Substitutions in a minibinder against a DUF370 domain-containing protein

The target is a DUF370 domain-containing protein from Alicyclobacillaceae.

Target sequence: MLFIHLGGDMMVSTKDVIAILDNKMVNVCDDTRRFLQAADAKGLVFRVESGPEKSIVITETRVFISPISSLTLKKRAGYITDVDG

Starting binder sequence: SEEEELERKLRKGFNLFSARLAKRAKNLPNADEIREAIRKARKTLKKDPKKGAKQLLRFLNRVFGPGENKVGLPKPDDPEEDKEALAAFLRLA

Predicted structure:
Amino acid sequence: MLFIHLGGDMMVSTKDVIAILDNKMVNVCDDTRRFLQAADAKGLVFRVESGPEKSIVITETRVFISPISSLTLKKRAGYITDVDG
Amino acid sequence: SEEEELERKLRKGFNLFSARLAKRAKNLPNADEIREAIRKARKTLKKDPKKGAKQLLRFLNRVFGPGENKVGLPKPDDPEEDKEALAAFLRLA
């Protein structure tokens, strides 16, 4: 799949994805919060739609806040491999 | 010895990972901070490969969360030596 759906009308290229985080990281990790604040100040943060903010998708150029869980998005992006141990 | 071989793999893995990190993060708002973290960790790596590798990985875990980033993962078509070096590096954190 060349693109993954983040909710609403938003699609991102899987090649551009750097990290997919649970939104709870903002509350528990100061470095994550500072990164998001810096990105937001530069206009790089896109909230995909109104509603629950479940995940943060960091790409090479933009940061998306998605109502879809980080686990689901990782599966769509191929971030989680088929290796079951 | 096995320790010397591990250190060689960690240096190779660090170099591969840091190059990929710098390329992919160049347009991020913390690109300068990432570059500086690589530079500082590389200085440590020269004296202590495990410590230097952990230093860079701990920095990244603070920014992108522990174990949850796709920067520098082995690619299917990477040479096996590169895959092994990257895997050895990534296991430290």

All structures and binding effects described here are computed, not measured.

The first variant models asparagine in place of the binder's Val63, glutamate in place of Phe64 and alanine in place of Gly67, and it appears to impair binding severely. No reliable pose emerges. Phe64, on helix 3, originally packs against target Ile18, Ala19 and Ile58, a nonpolar patch that probably resists burying a charge.

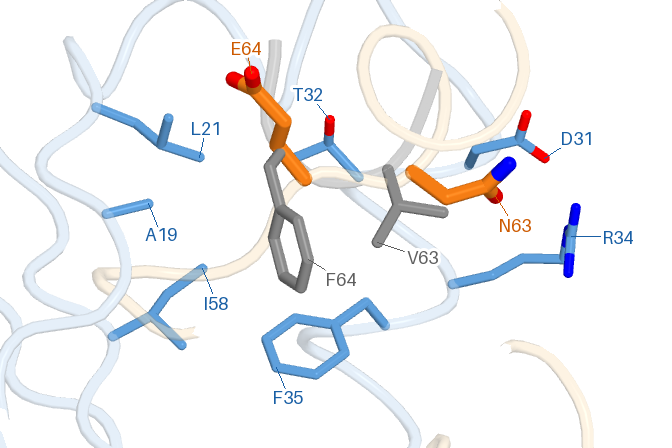
Glutamate 64 and asparagine 63 (orange) overlaid on the earlier pose and its side chains (gray), with target Ala19, Phe35 and Ile58 (blue). Throughout, dashed lines are the polar contacts of just the one model drawn; the text counts only contacts that most of the models share.

With tryptophan in place of Arg24, lysine in place of Arg62 and tyrosine in place of Phe64, the design is likely a far poorer binder than the incumbent, still the starting sequence. Its placement is uncertain. Arg24, on helix 1, hydrogen-bonds to the target backbone at Lys15 and Val17 and pairs with target Glu60, a combination tryptophan cannot supply.

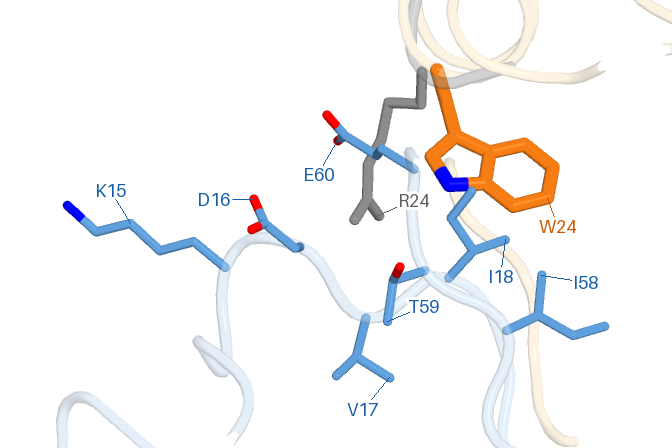
Tryptophan in place of Arg24, overlaid on the earlier pose with target Lys15, Val17 and Glu60.

Grafting on methionine in place of Phe64, glycine in place of Asn69 and phenylalanine in place of Val71 loosens the predicted grip. Without a dependable pose, the cause is unclear. Flexible methionine may fill the nonpolar patch less well, or phenylalanine may crowd target Ile18, where loop residue Val71 rests.

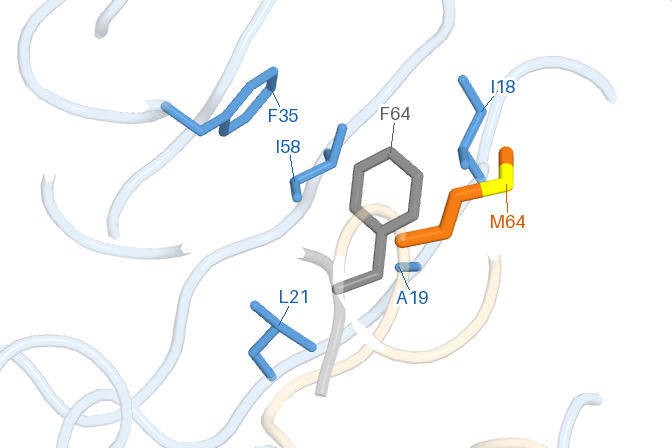
Methionine in place of Phe64, overlaid on the earlier pose with target Ile18, Phe35 and Ile58.

Modeled next are alanine in place of Glu68, tyrosine in place of Lys70 and glutamine in place of Lys75, which appear to enhance binding greatly. The pose shifts, and binder positions 68 and 24 lose their salt bridges. Tyr70 trades a backbone bond with target Ile18 for packing against target Ala19, Ile20 and Lys74, plausibly helped by its broad ring. Gln75 hydrogen-bonds to target Thr14, where lysine made no lasting contact. All three loop substitutions are carried forward.

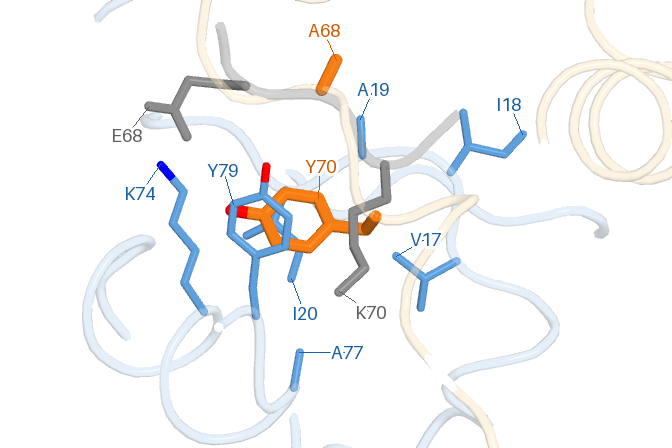
Tyrosine in place of Lys70 and alanine in place of Glu68, with target Ala19, Ile20, Lys74 and Tyr79.

Tyrosine in place of Arg24, threonine in place of Pro66 and phenylalanine in place of Val71 likely make a much poorer binder than the new incumbent. No bound arrangement is convincing. The substitutions remove arginine's hydrogen-bonding group and a rigid loop proline lying against target Met25, and either loss could matter.

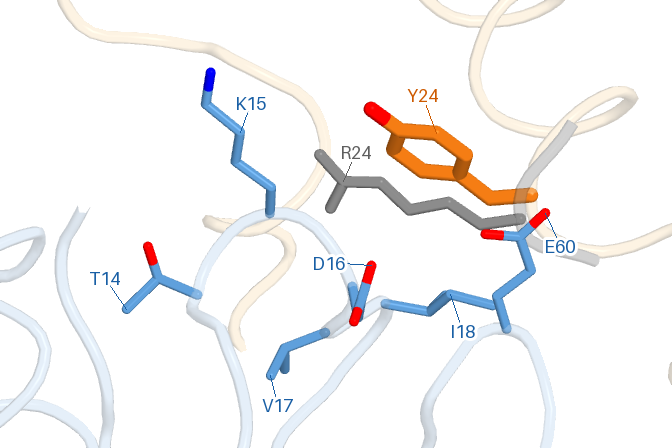
Tyrosine in place of Arg24, with target Lys15, Asp16 and Val17.

Introducing tyrosine in place of Asn27, asparagine in place of Tyr70 and glutamine in place of Leu73 sharply weakens the computed hold. The variant cannot be placed reliably. In the incumbent, Tyr70 and Leu73 both lean on target Tyr79, and polar amides are probably poor replacements for that packing.

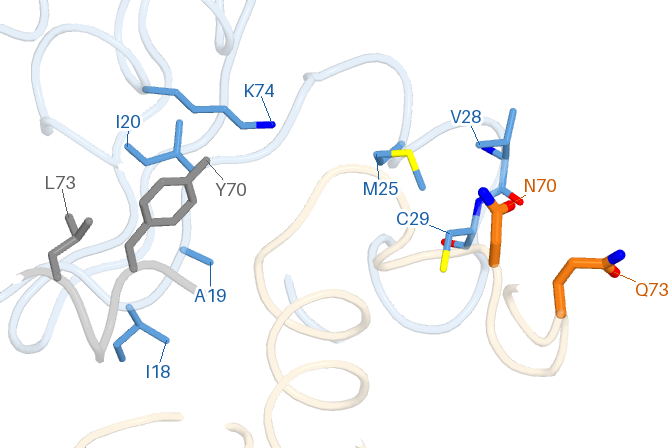
Asparagine 70 and glutamine 73 overlaid on the earlier pose, with target Ala19, Ile20 and Lys74.

A model with leucine in place of Ala25, arginine in place of Pro29 and isoleucine in place of Leu73 indicates greatly impaired binding. Loop residue Pro29 nestles against target Phe35, Ala38, Ala39 and Lys42, whereas arginine finds no stable partner, suggesting that this helical surface prefers a compact nonpolar residue. Ile73 also lacks leucine's packing against target Ala77 and Tyr79.

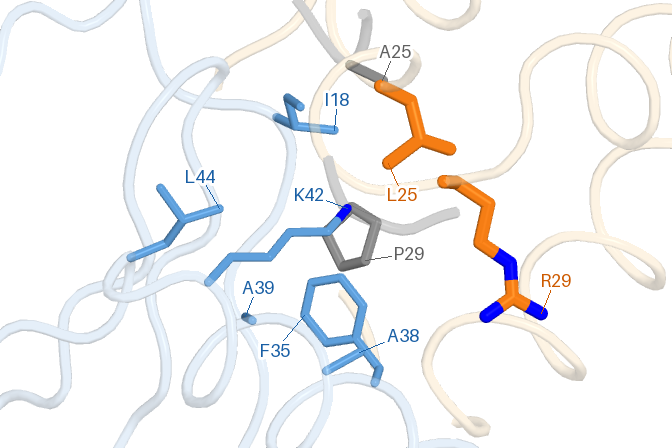
Arginine in place of Pro29 and leucine in place of Ala25, with target Ile18, Phe35 and Lys42.

With lysine in place of Arg24, tryptophan in place of Ala68 and glutamine in place of Ala87, predicted binding falls below the incumbent's. Lys24 bonds to the backbone of target Lys15 and pairs with target Glu60, but loses the bond to target Val17, so charge alone may not replace arginine's forked group. Trp68 reaches target Ala19, while Gln75 loses its bond to target Thr14.

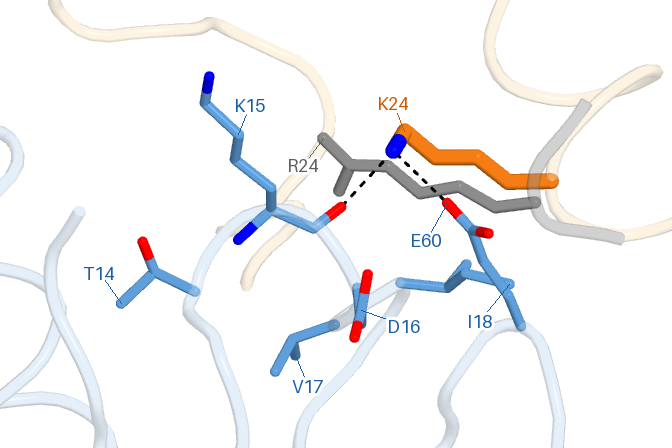
Lysine in place of Arg24, with target Lys15, Val17 and Glu60.

Grafting on tyrosine in place of both Lys23 and Arg24, with glutamate in place of Asp77, greatly loosens the predicted grip. Glu77 preserves a salt bridge to target Lys15. Tyr24 lies against target Ile18 and Glu60 without arginine's bonds to the backbone, and Gln75 disengages from target Thr14 and Lys15, losses that plausibly explain the decline.

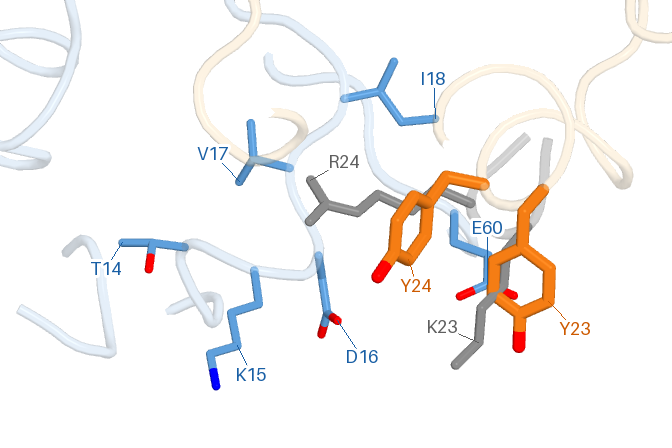
Tyrosines in place of Lys23 and Arg24, with target Lys15, Ile18 and Glu60.

Modeled here are aspartate in place of Asn69, alanine in place of Gly72 and valine in place of Leu73, and they appear to enhance binding. Where asparagine only grazed the target, Asp69 pairs backbone to backbone with target strand residue Ile20 and rests against target Lys74, whose charge should suit it. The new methyl group of Ala72 meets target Val17. These gains seem to outweigh the loss of leucine's packing, and all three substitutions join the incumbent.

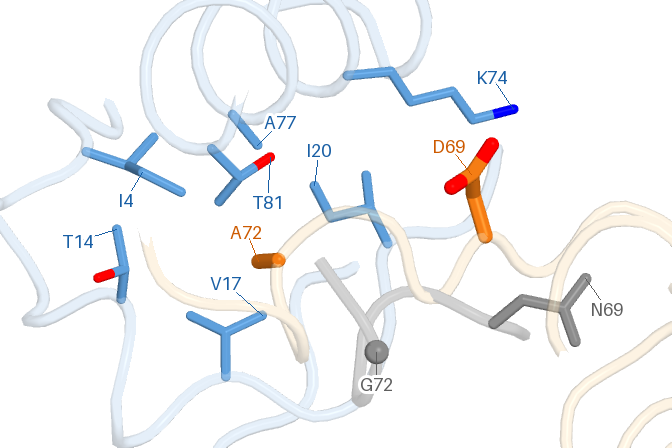
Aspartate 69 and alanine 72, with the old binder overlaid on the new pose, beside target Val17, Ile20 and Lys74.

Methionine in place of Asn30 and lysine in place of both Arg42 and Arg62 likely give a better binder than the incumbent, and are retained. Their own contacts do not explain this: Met30 gives up asparagine's contact with target Phe35, binder Lys42 makes none, and Lys62 only brushes target Asp31. The benefit may be indirect, since binder Val63, Tyr70 and Val71 gain packing against target Phe35, Ile18 and Lys74, respectively.

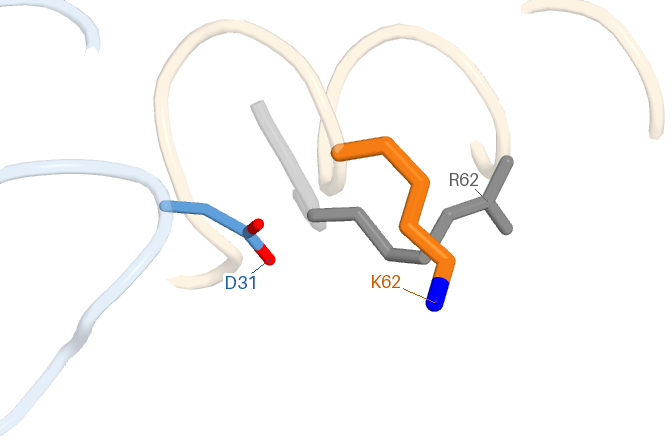
Lysine in place of Arg62, with target Asp31.

Introducing valine in place of Phe64, tryptophan in place of Pro66 and glutamine in place of Ala72 greatly weakens the computed hold. Valine loses phenylalanine's packing against target Ile18, Phe35 and Ile58, and Trp66 takes over that patch in a shifted pose. A different ring there apparently fails to offset the other losses, including Ala72's contact with target Val17.

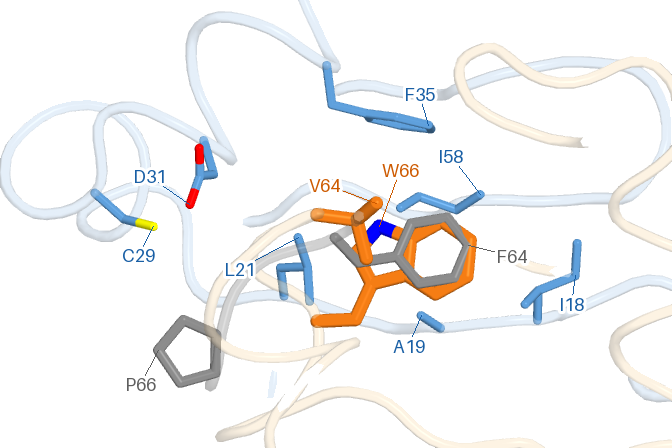
Valine in place of Phe64 and tryptophan in place of Pro66, with target Ile18, Phe35 and Ile58.

When modeled, isoleucine in place of Ala25, tryptophan in place of Asp69 and tyrosine in place of Gln75 appear to impair binding severely. The pose moves, and Trp69 loses aspartate's backbone pairing with target Ile20 and its salt bridge to target Lys74. Tyr75 still touches target Lys15 but no longer bonds to target Thr14. Bulky rings seem ill suited to these polar contacts.

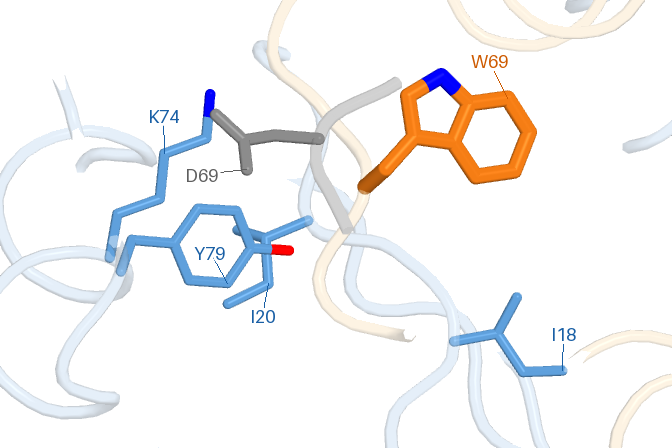
Tryptophan in place of Asp69, with target Ile20, Lys74 and Tyr79.

With arginine in place of Ala68, asparagine in place of Gln75 and isoleucine in place of Lys83, the variant is expected to bind far more weakly. In an altered pose, Arg68 hydrogen-bonds to target Thr81, giving up alanine's packing against target Leu21. Asn75 has no persistent contact, perhaps because its shorter side chain cannot reach target Thr14.

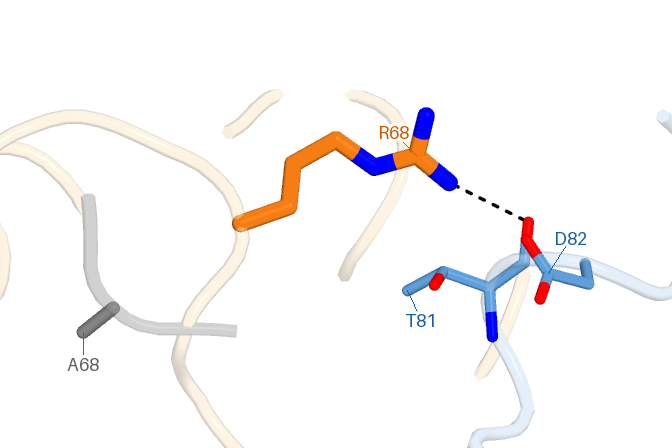
Arginine in place of Ala68, with the old binder overlaid on the new pose, beside target Thr81 and Asp82.

Grafting on leucine in place of Asn61, methionine in place of Phe64 and aspartate in place of Gly65 sharply loosens the predicted grip. No trustworthy pose results. Besides removing the aromatic ring, the variant puts an acid where glycine lay near target Asp31, which could cause repulsion.

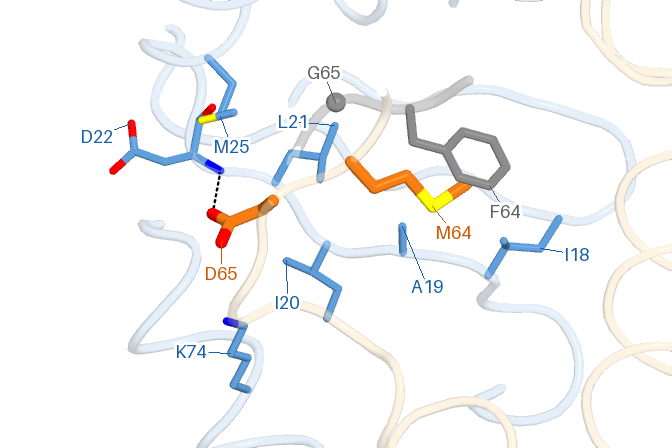
Methionine in place of Phe64 and aspartate in place of Gly65, with target Ile18, Ala19 and Leu21.

This variant models lysine in place of Leu28, leucine in place of Lys62 and tyrosine in place of Pro74, and binding appears greatly impaired. The complex is poorly defined. Of the replaced residues, only Leu28 packs appreciably on the target, at Phe35, so a charge beside that ring is a plausible cause.

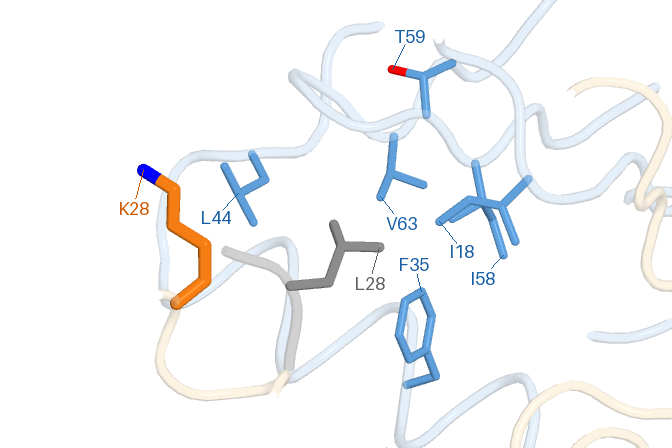
Lysine in place of Leu28, overlaid on the earlier pose with target Ile18, Phe35 and Leu44.

Phenylalanine in place of Tyr70, isoleucine in place of Gln75 and alanine in place of Lys83 likely yield a far poorer binder than the incumbent. Phe70 only skims the target, where tyrosine packed against target Ile18 and Ala19. Isoleucine's side chain cannot reproduce glutamine's hydrogen bonds to target Thr14, so the decline cannot be assigned to the missing hydroxyl alone.

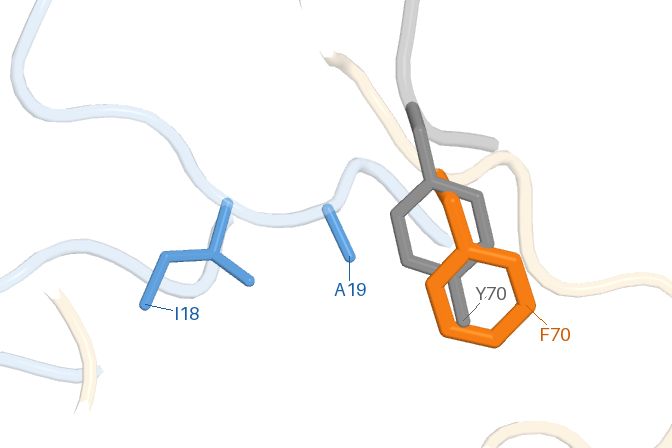
Phenylalanine in place of Tyr70, with target Ile18 and Ala19.

Introducing aspartate in place of Pro29, asparagine in place of Phe64 and glutamate in place of Pro66 severely weakens the computed hold. No credible pose is found. Pro29 and Phe64 both cover target Phe35 and Pro66 meets target Cys29, surfaces where polar replacements would probably shed water without compensation.

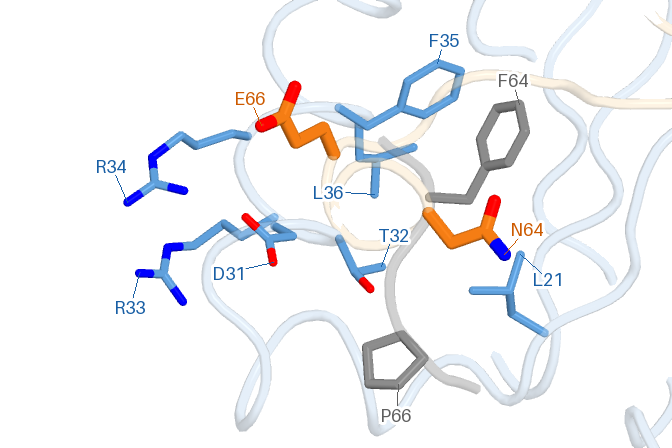
Asparagine 64 and glutamate 66 overlaid on the earlier pose, with target Asp31, Thr32 and Phe35.

The best design overall carries Met30, Lys42, Lys62, Ala68, Asp69, Tyr70, Ala72, Val73 and Gln75. Its interface is modeled with confidence, and it is predicted to bind far better than the starting design.

Final binder sequence: SEEEELERKLRKGFNLFSARLAKRAKNLPMADEIREAIRKAKKTLKKDPKKGAKQLLRFLNKVFGPGADYVAVPQPDDPEEDKEALAAFLRLA

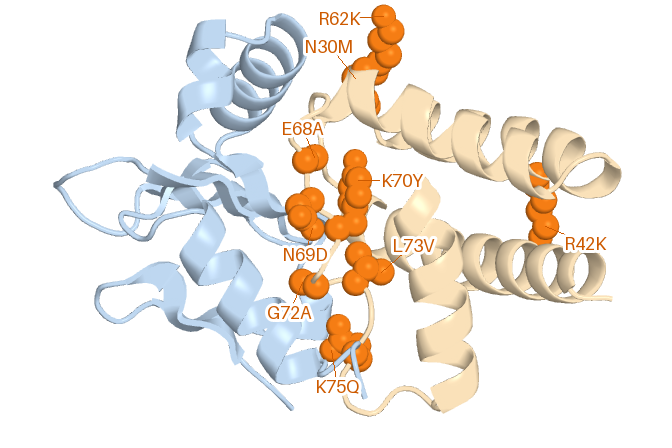
The final complex, with the target pale blue, the binder pale orange and the substituted side chains as orange spheres.

Because substitutions always come in groups, preferences at single positions are inferences. The predictions favor nonpolar cover for the target surface around Ile18, Phe35 and Ile58, supplied by binder Phe64, Pro29, Leu28 and Val63, with Pro66 against target Cys29. They also favor arginine at binder position 24, donating hydrogen bonds to the target backbone at Lys15 and Val17. In the loop after helix 3, they favor small residues at 68 and 72, tyrosine at 70, aspartate at 69 beside target Ile20 and Lys74, and glutamine at 75 to reach target Thr14.

The predictions disfavor replacing binder Arg24, Phe64 or Gln75, even with similar residues. They also weigh against charges at binder positions 28 and 29 and against large side chains at 68, 69, 71 and 72.